# A helical minibinder against Streptococcus XerD-like tyrosine recombinase

An isoleucine on a strand of the target, the XerD-like tyrosine recombinase of Streptococcus, is touched by both helices of the 68-residue starting binder. Every structure here is modelled, and each effect on binding comes from a calculation on the interface rather than from an experiment.

Target: MITFISKFLASKSLTLNSQKSYLYDLQQFAEIIGEEVTPNKLKLYEQSLADLKVSAKKRKISAVNQFLFFLYENEVLDRFYKIKNKEKLPLLTPAYQEVDLSVLYRKIGDSKGQLIALLIVELGLSPSEIIQLKWENIALEFQVLTIVNEKVMRILEIPQLLLPYLEGEHKAVYLFDNKGEAYSRQWLFQKLNYYLASVDLSQMTAQKLREQYIIKEKNKGTAILDLTRKLGLKSPVTLEKYFKN

Starting binder: STPEERKERRDKVFLARLQNMLAHATRKLAEEKAAGSPSQLKIEIYTLHIGAAIEQIGETLERLARYQ

The predicted pose of the binder on its target:
């Protein structure tokens, strides 16, 4: 068990402080688990965390779950064991605020990661929608694109800044084409995260970029039901937290 | 310009784009149905475009009426 911790940490691109934190948490886990992961030993580990603050417990469980997934991926475990985090952090952010994302707009046409970031922040597309987007869904003549989810279609305006990526003749099936097939969501996150790191935005994620789209639309005065439709959501429930007060 | 004036201008542009897409999809659907070997997949896609365009034209017209 302990011998795999070093391999796990090497597989992640972590700062020195982050490596020390993971190492400490995973050594404590290995002391309780020993050589074999079982449901009963995972319960003992979870019980050992009972007196910690919610945030510390969440951090430790997150580290352990990543390690358990690594062990499963590397065939050390024959199944994926996951500790459920039953406690959620209270929402401590004072208000949803716009972040300075001006760097995303420099050198339009720079990379696939930039295009992914712009599709999220300008159109609110989900990772799944981006990897499934086909050239046939992009009607430059009318400056619109279409997103289809389970027989429901929505039409979105193409921002003019995206035109350098979209002009010309395209023989591929997908906007992000993997030899005629769509890429995985993992591929998208890898490309996006690499780009964001290269422009000093390594703390941004696809989810945080989508939140920035929502915040910007709300601040422009877009009604919650109109934004629900723009995002392709079936109800406004997940948006309500951005429209409180 | 005010935030309401900017939204109205944007919605007028969007309405025009939706109307152009509707006309295009309507023409393409008719062409495909009249083809020697019609594609059922293309017919379904153009039908979806027409339906979405009509719905969003209606929603956009309602917003434009509220700005007045």
């Amino acid at each position: 068990m302990i011998t795999f911790i070093s391999k796990f940490l090497a597989s992640k691109s972590l700062t020195l402080n982050s490596q020390k934190s993971y190492l400490y948490d995973l050594q404590q886990f290995a002391e309780i688990i020993g050589e074999e992961v079982t449901p009963n030993k995972l319960k003992l580990y979870e019980q050992s965390l009972a007196d910690l603050k919610v945030s510390a417990k969440k951090r430790k469980i997150s580290a352990v779950n990543q390690f358990l997934f690594f062990l499963y991926e590397n065939e050390v475990l024959d199944r994926f064991y996951k500790i459920k985090n039953k406690e959620k952090l209270p929402l401590l952010t004072p208000a949803y605020q716009e972040v300075d994302l001006s760097v995303l707009y420099r050198k339009i046409g720079d990379s696939k990661g930039q295009l992914i970031a712009l599709l999220i922040v300008e159109l609110g597309l989900s990772p799944s929608e981006i990897i499934q987007l086909k050239w046939e869904n992009i009607a430059l003549e009318f400056q619109v694109l279409t997103i289809v989810n389970e027989k429901v279609m929505r039409i979105l305006e193409i921002p003019q800044l995206l035109l350098p990526y979209l002009e010309g003749e395209h023989k591929a099936v997908y906007l992000f084409d993997n030899k005629g097939e769509a890429y995985s969501r993992q591929w998208l996150f890898q490309k996006l995260n690499y780009y964001l790191a290269s422009v000093d935005l390594s703390q941004m994620t696809a989810q945080k970029l989508r939140e920035q789209y929502i915040i910007k639309e709300k601040n422009k005065g877009t009604a919650i039901l109109d934004l629900t439709r723009k995002l392709g959501l079936k109800s406004p429930v997940t948006l309500e937290k951005y429209f409180k007060n | 310009s005010t935030p309401e004036e900017r939204k109205e201008r944007r919605d007028k542009v969007f309405l025009a784009r939706l109307q152009n897409m509707l006309a295009h999809a309507t023409r393409k659907l008719a062409e495909e149905k009249a083809a020697g070997s019609p594609s059922q997949l293309k017919i379904e896609i153009y039908t979806l475009h027409i339906g979405a365009a009509i719905e969003q034209i209606g929603e956009t017209l309602e917003r434009l009426a509220r700005y007045q």

That isoleucine is Ile155. Below, residues numbered above 100 are the target's, and all others are the binder's. Each mutant is compared with the parent, meaning the best design so far.

## Along the strand at Ile155 and the loop at Phe142

The mutation p.Gln56Arg replaces a helix 2 glutamine that rests against Ile155 and hydrogen-bonds to its backbone. The mutant is a far poorer predicted binder. It cannot be placed reliably on the target, possibly because a long, positive side chain suits neither the backbone contact nor the nearby Arg229.

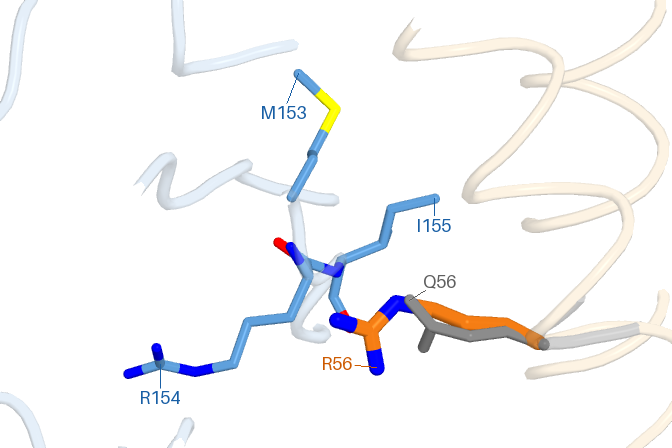
Close-up of p.Gln56Arg laid onto the parent's pose, with the old side chain gray, the new one orange, and target Met153, Arg154 and Ile155 blue. Each close-up shows one of several predicted models, with close polar atoms joined by dashes; the text follows the consensus of the predictions, so the two can differ.

In p.Asn20Ser + p.Leu48Val, two side chains shrink: Asn20 on helix 1 touches Phe142, and Leu48 on helix 2 touches Met153. The pair is predicted to impair binding. No dependable pose emerges. The shorter residues may fail to reach their partners, but their effects cannot be separated.

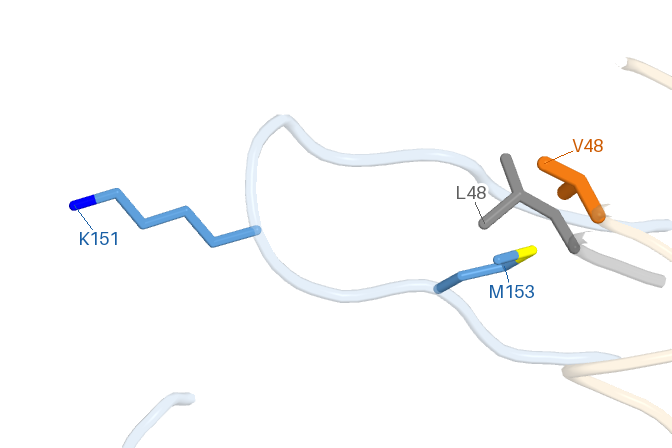
The p.Leu48Val mutation beside target Lys151 and Met153.

## Facing Lys220, Arg229 and Lys230

On helix 1, p.Arg10Ala removes a positive charge lying close to the target's Lys220 and Lys230. This mutant is predicted to bind more tightly and becomes the parent. Ala10 only grazes Glu157, so the gain probably comes from relieving repulsion.

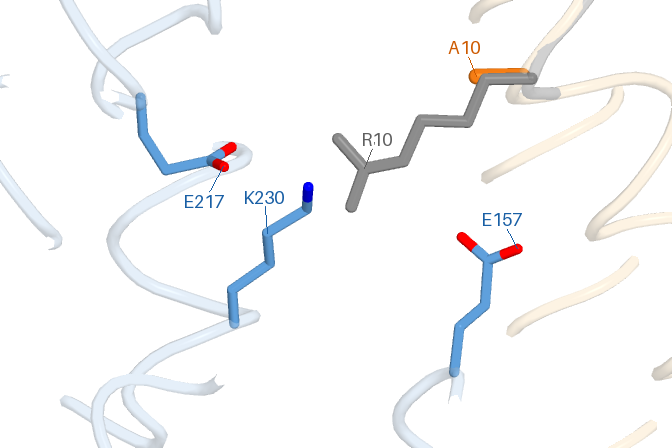
The p.Arg10Ala mutation with target Glu157, Glu217 and Lys230.

The pair p.Lys7Arg + p.Gln56Glu alters two backbone contacts: Lys7 on helix 1 touches and hydrogen-bonds to Gly221, as Gln56 does to Ile155. The result is a far better predicted binder, and both mutations are carried forward. Arg7 stays against Gly221 but bonds to the backbone of Lys220. Glu56 keeps both Ile155 contacts and adds a salt bridge to Arg229, while Glu59 loses its own. Elsewhere, His49 leaves Met153 and bonds to Asn137, Phe14 reaches Val144, and Arg17 loses its hydrogen bond to Gln143. The new salt bridge plausibly helps, though neither mutation can take the credit alone.

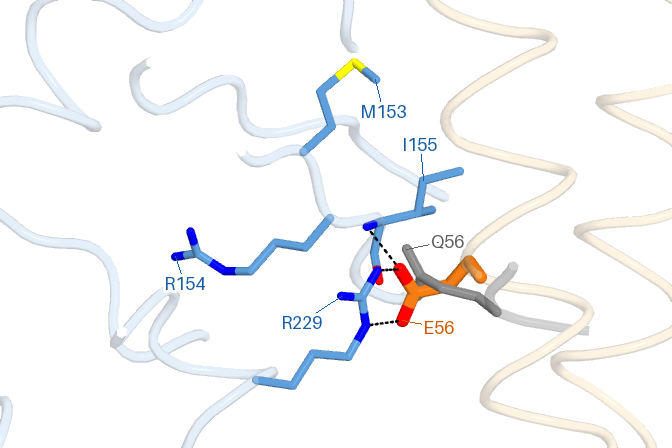
The p.Gln56Glu mutation with target Met153, Arg154, Ile155 and Arg229.

## The patch between Val144 and Glu157

Phe14 of helix 1 lies across Val144, Ile155 and Glu157, and p.Phe14Lys swaps its ring for a flexible, charged chain. Predicted binding is much weaker. Lys14 forms a salt bridge with Glu157, but the binder shifts, taking Leu18 off Ile155 and Asn20 off Phe142. An ion pair apparently cannot replace the ring's broad nonpolar contact.

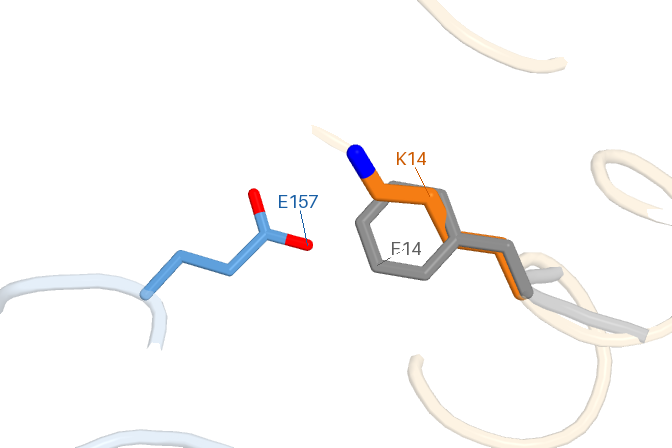
The p.Phe14Lys mutation beside target Glu157, with the parent laid onto the new pose.

With p.Phe14Tyr, the ring covering those same three residues gains a hydroxyl. This is predicted to impair binding severely. Tyr14 touches only Glu157, and in the altered pose Arg17 parts from Phe142. The patch may have no room or bonding partner for a polar tip.

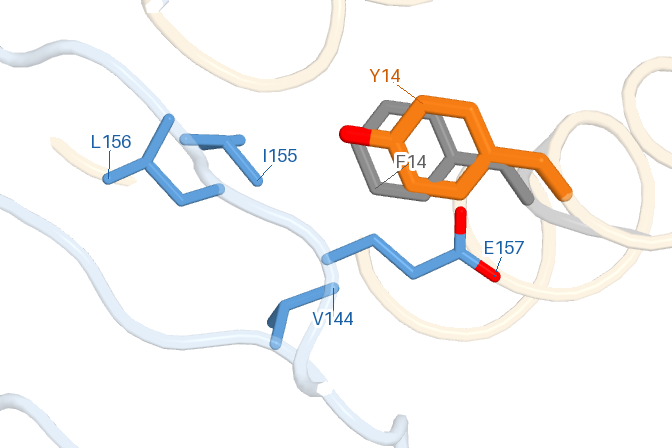
The p.Phe14Tyr mutation with target Val144, Ile155, Leu156 and Glu157.

## Arg229 and the loops at Gly221 and Phe142

The helix 2 mutation p.Glu59Gln neutralizes a glutamate that leans on Arg229 without a salt bridge. The mutant is a better predicted binder and takes over as parent. Gln59 still touches Arg229, while the binder's Glu55 loses its contact and salt bridge with that arginine. These contacts do not explain the gain.

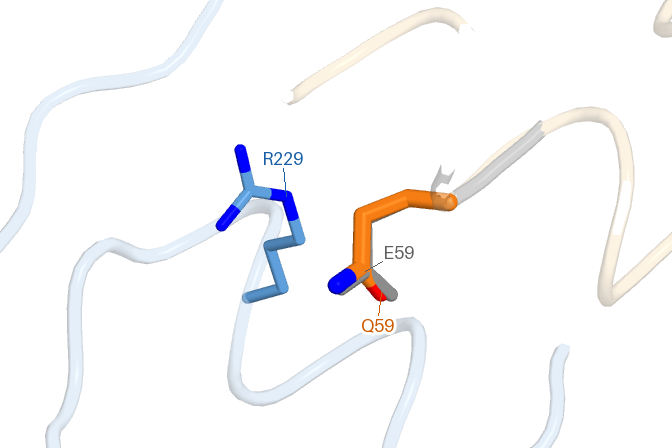
The p.Glu59Gln mutation beside target Arg229.

In p.Arg7Thr, a short, branched residue replaces the arginine that touches Gly221 and bonds to the Lys220 backbone. The mutant is predicted to bind more weakly. Thr7 only brushes Lys220 and is probably too short to make the hydrogen bond.

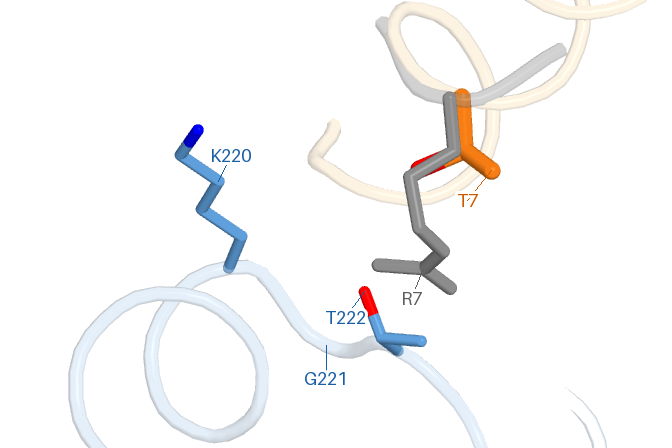
The p.Arg7Thr mutation with target Lys220, Gly221 and Thr222.

Arg17 of helix 1 runs along Phe142 and Gln143 and forms a salt bridge with Glu157; p.Arg17Met keeps a long chain there but drops the charge. Predicted binding falls sharply. The model finds no trustworthy pose, which suggests that the charged tip helps to position the helix.

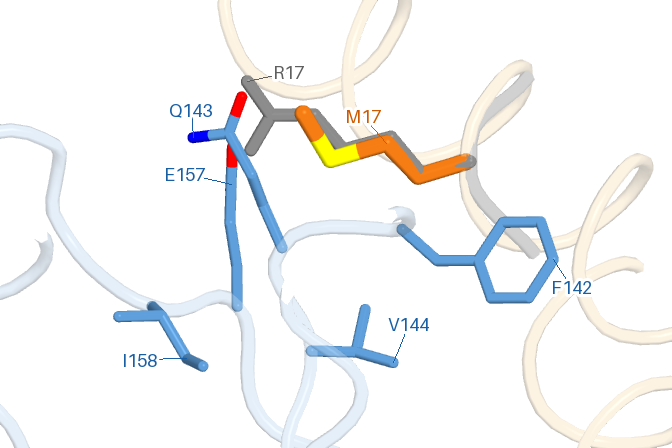
The p.Arg17Met mutation with target Phe142, Gln143, Val144, Glu157 and Ile158.

The mutation p.Arg7Asp puts a short acid in place of the arginine that reaches Lys220 and Gly221. It gives a much poorer predicted binder, with no settled placement. Aspartate cannot donate a hydrogen bond to a backbone carbonyl, and its negative charge may be why it costs more than threonine.

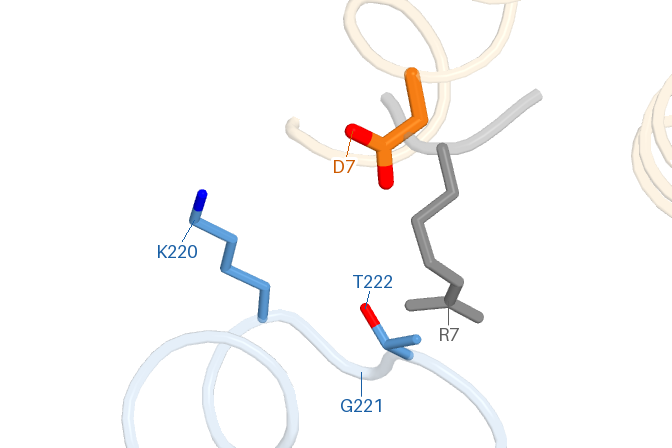
The p.Arg7Asp mutation with target Lys220, Gly221 and Thr222.

Two arginines are replaced in p.Arg7Glu + p.Arg66Leu: one bonds to the Lys220 backbone, and the other, on helix 2, forms a salt bridge with Asp226. The mutant is predicted to bind far more weakly, and its pose is uncertain. Neither new side chain can reproduce the old interaction, so either or both could be responsible.

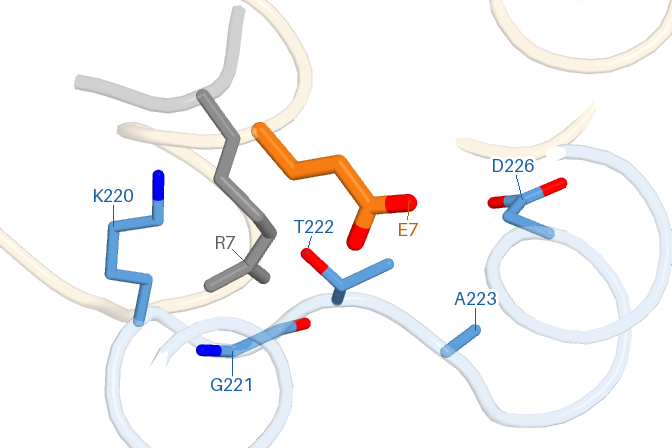
The p.Arg7Glu mutation with target Lys220, Gly221, Thr222, Ala223 and Asp226.

## The side chains surrounding Ile155

Glu56 touches Ile155, bonds to its backbone and pairs with Arg229; p.Glu56Leu makes this position nonpolar. The change is predicted to impair binding greatly. Leu56 meets Val144 and Ile155, but both polar bonds vanish, and the binder moves so that Phe14, Leu18 and Met21 leave Ile155. Those bonds likely hold the helices in register with the strand.

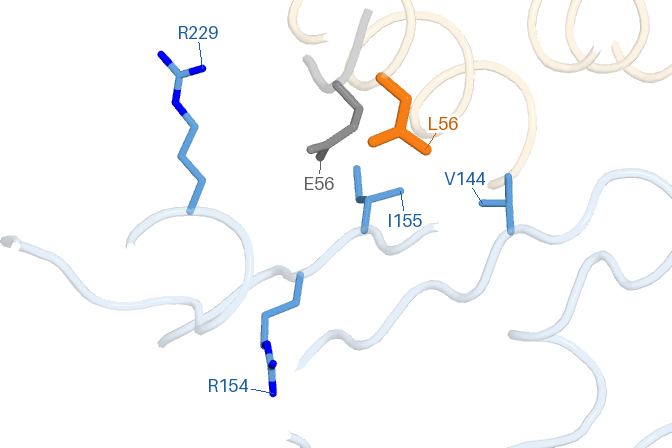
The p.Glu56Leu mutation with target Val144, Arg154, Ile155 and Arg229.

On helix 2, p.Ala53Val enlarges a residue that scarcely reaches Ile155. The mutant is a far poorer predicted binder. Val53 does rest on Ile155, but Phe14, Leu18 and Met21 all lose it. The added bulk seems to prop helix 1 away from the strand.

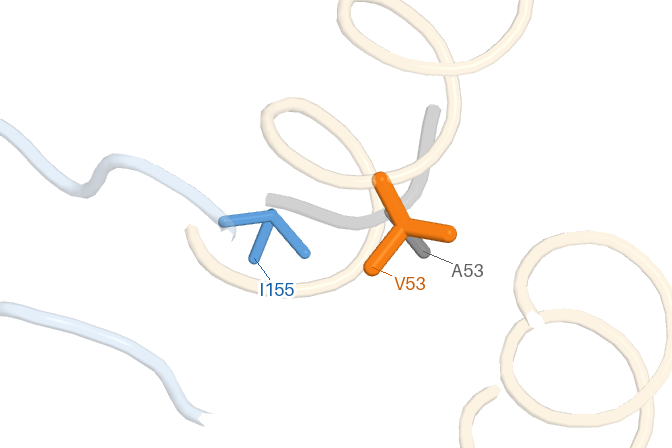
The p.Ala53Val mutation beside target Ile155.

The pair p.Phe14Tyr + p.Glu56Gln changes the ring that now covers Val144 and Ile155 through Glu157, along with the acid that links the Ile155 backbone and Arg229. Binding is predicted to be much weaker. Tyr14 retains only Glu157, and Gln56 touches Ile155 with neither hydrogen bond nor salt bridge. Tyrosine alone is very costly in an earlier parent, so the glutamine's share is unclear.

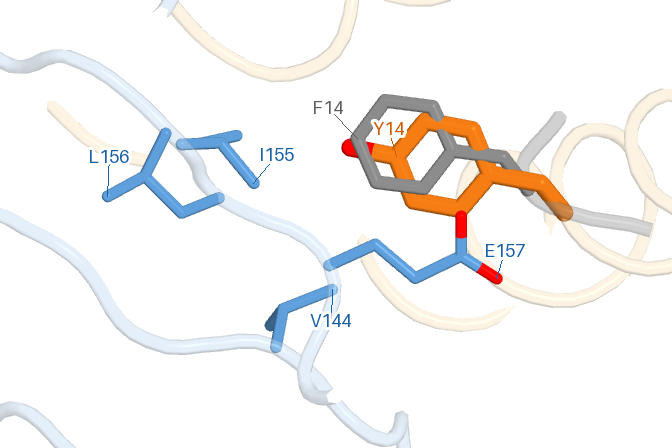
The p.Phe14Tyr mutation of this pair, with target Val144, Ile155, Leu156 and Glu157.

Ala52 of helix 2 sits against Met153 and Ile155, and p.Ala52Trp exchanges its methyl for a large aromatic group. The mutant is predicted to bind more weakly. Trp52 contacts Val144 and Ile155 in a shifted pose, where Arg7 loses Lys220 and Gly221 and Phe14 loses Val144. Making room for the ring appears to cost more than its contacts return.

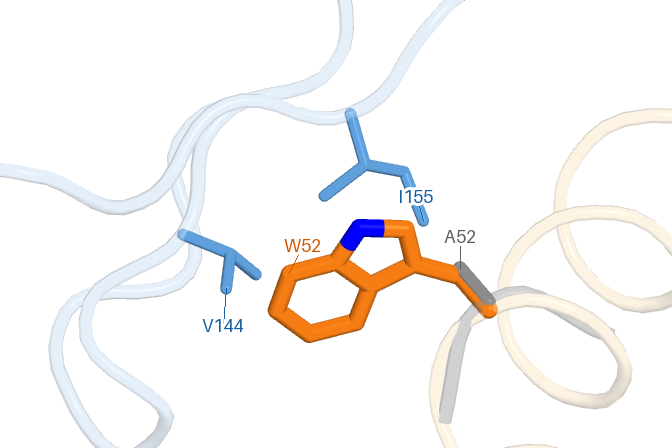
The p.Ala52Trp mutation beside target Val144 and Ile155, with the parent laid onto the new pose.

In p.Ala52Ile, the same alanine against Met153 and Ile155 gives way to a branched aliphatic residue. This is predicted to impair binding heavily, leaving no reliable pose. Size alone cannot be the reason, since tryptophan costs less. Isoleucine branches next to the backbone, so its bulk may be harder to turn aside.

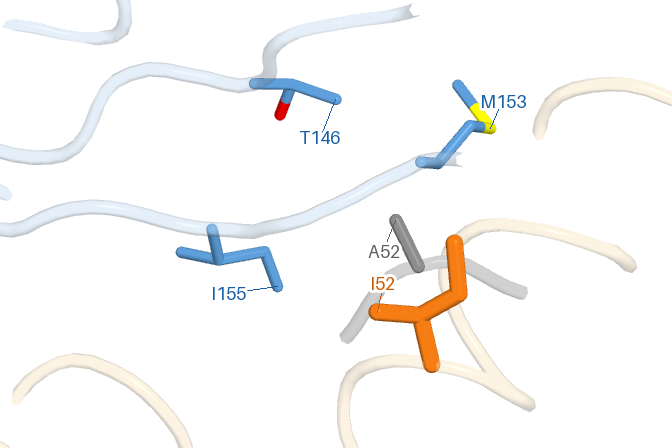
The p.Ala52Ile mutation with target Thr146, Met153 and Ile155.

## The interface as a whole

The best design overall carries p.Lys7Arg + p.Arg10Ala + p.Gln56Glu + p.Glu59Gln. It is a far better predicted binder than the start, and its interface is modelled with confidence.

Final binder: STPEERRERADKVFLARLQNMLAHATRKLAEEKAAGSPSQLKIEIYTLHIGAAIEEIGQTLERLARYQ

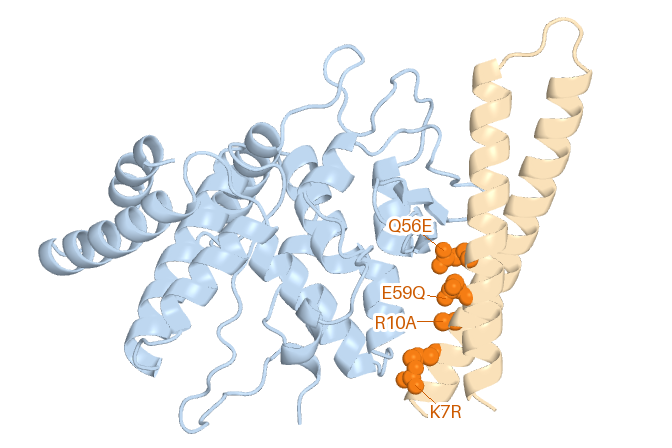
The whole final complex, with the target pale blue, the binder pale orange, and side chains that differ from the start as orange spheres.

The predictions favor a close-fitting nonpolar collar around the target's Ile155, made of the binder's Phe14, Leu18, Met21 and Ala52. Position 14 does best with a plain phenyl ring, and positions 52 and 53 with alanine. On the flanks, Asn20 and His24 meet Phe142 and Leu48 meets Met153, although none of these is varied alone.

Around that collar, the predictions favor polar side chains matched to specific partners: a long hydrogen-bond donor at 7 for the Lys220 backbone, arginine at 17 for Glu157, and glutamate at 56 for the Ile155 backbone and Arg229. Arg66 also pairs with Asp226, while neutral residues are preferred to arginine at 10 and glutamate at 59. They argue against an acid or short chain at 7, a polar tip at 14, loss of charge at 17, added bulk at 52 or 53, and arginine or leucine at 56.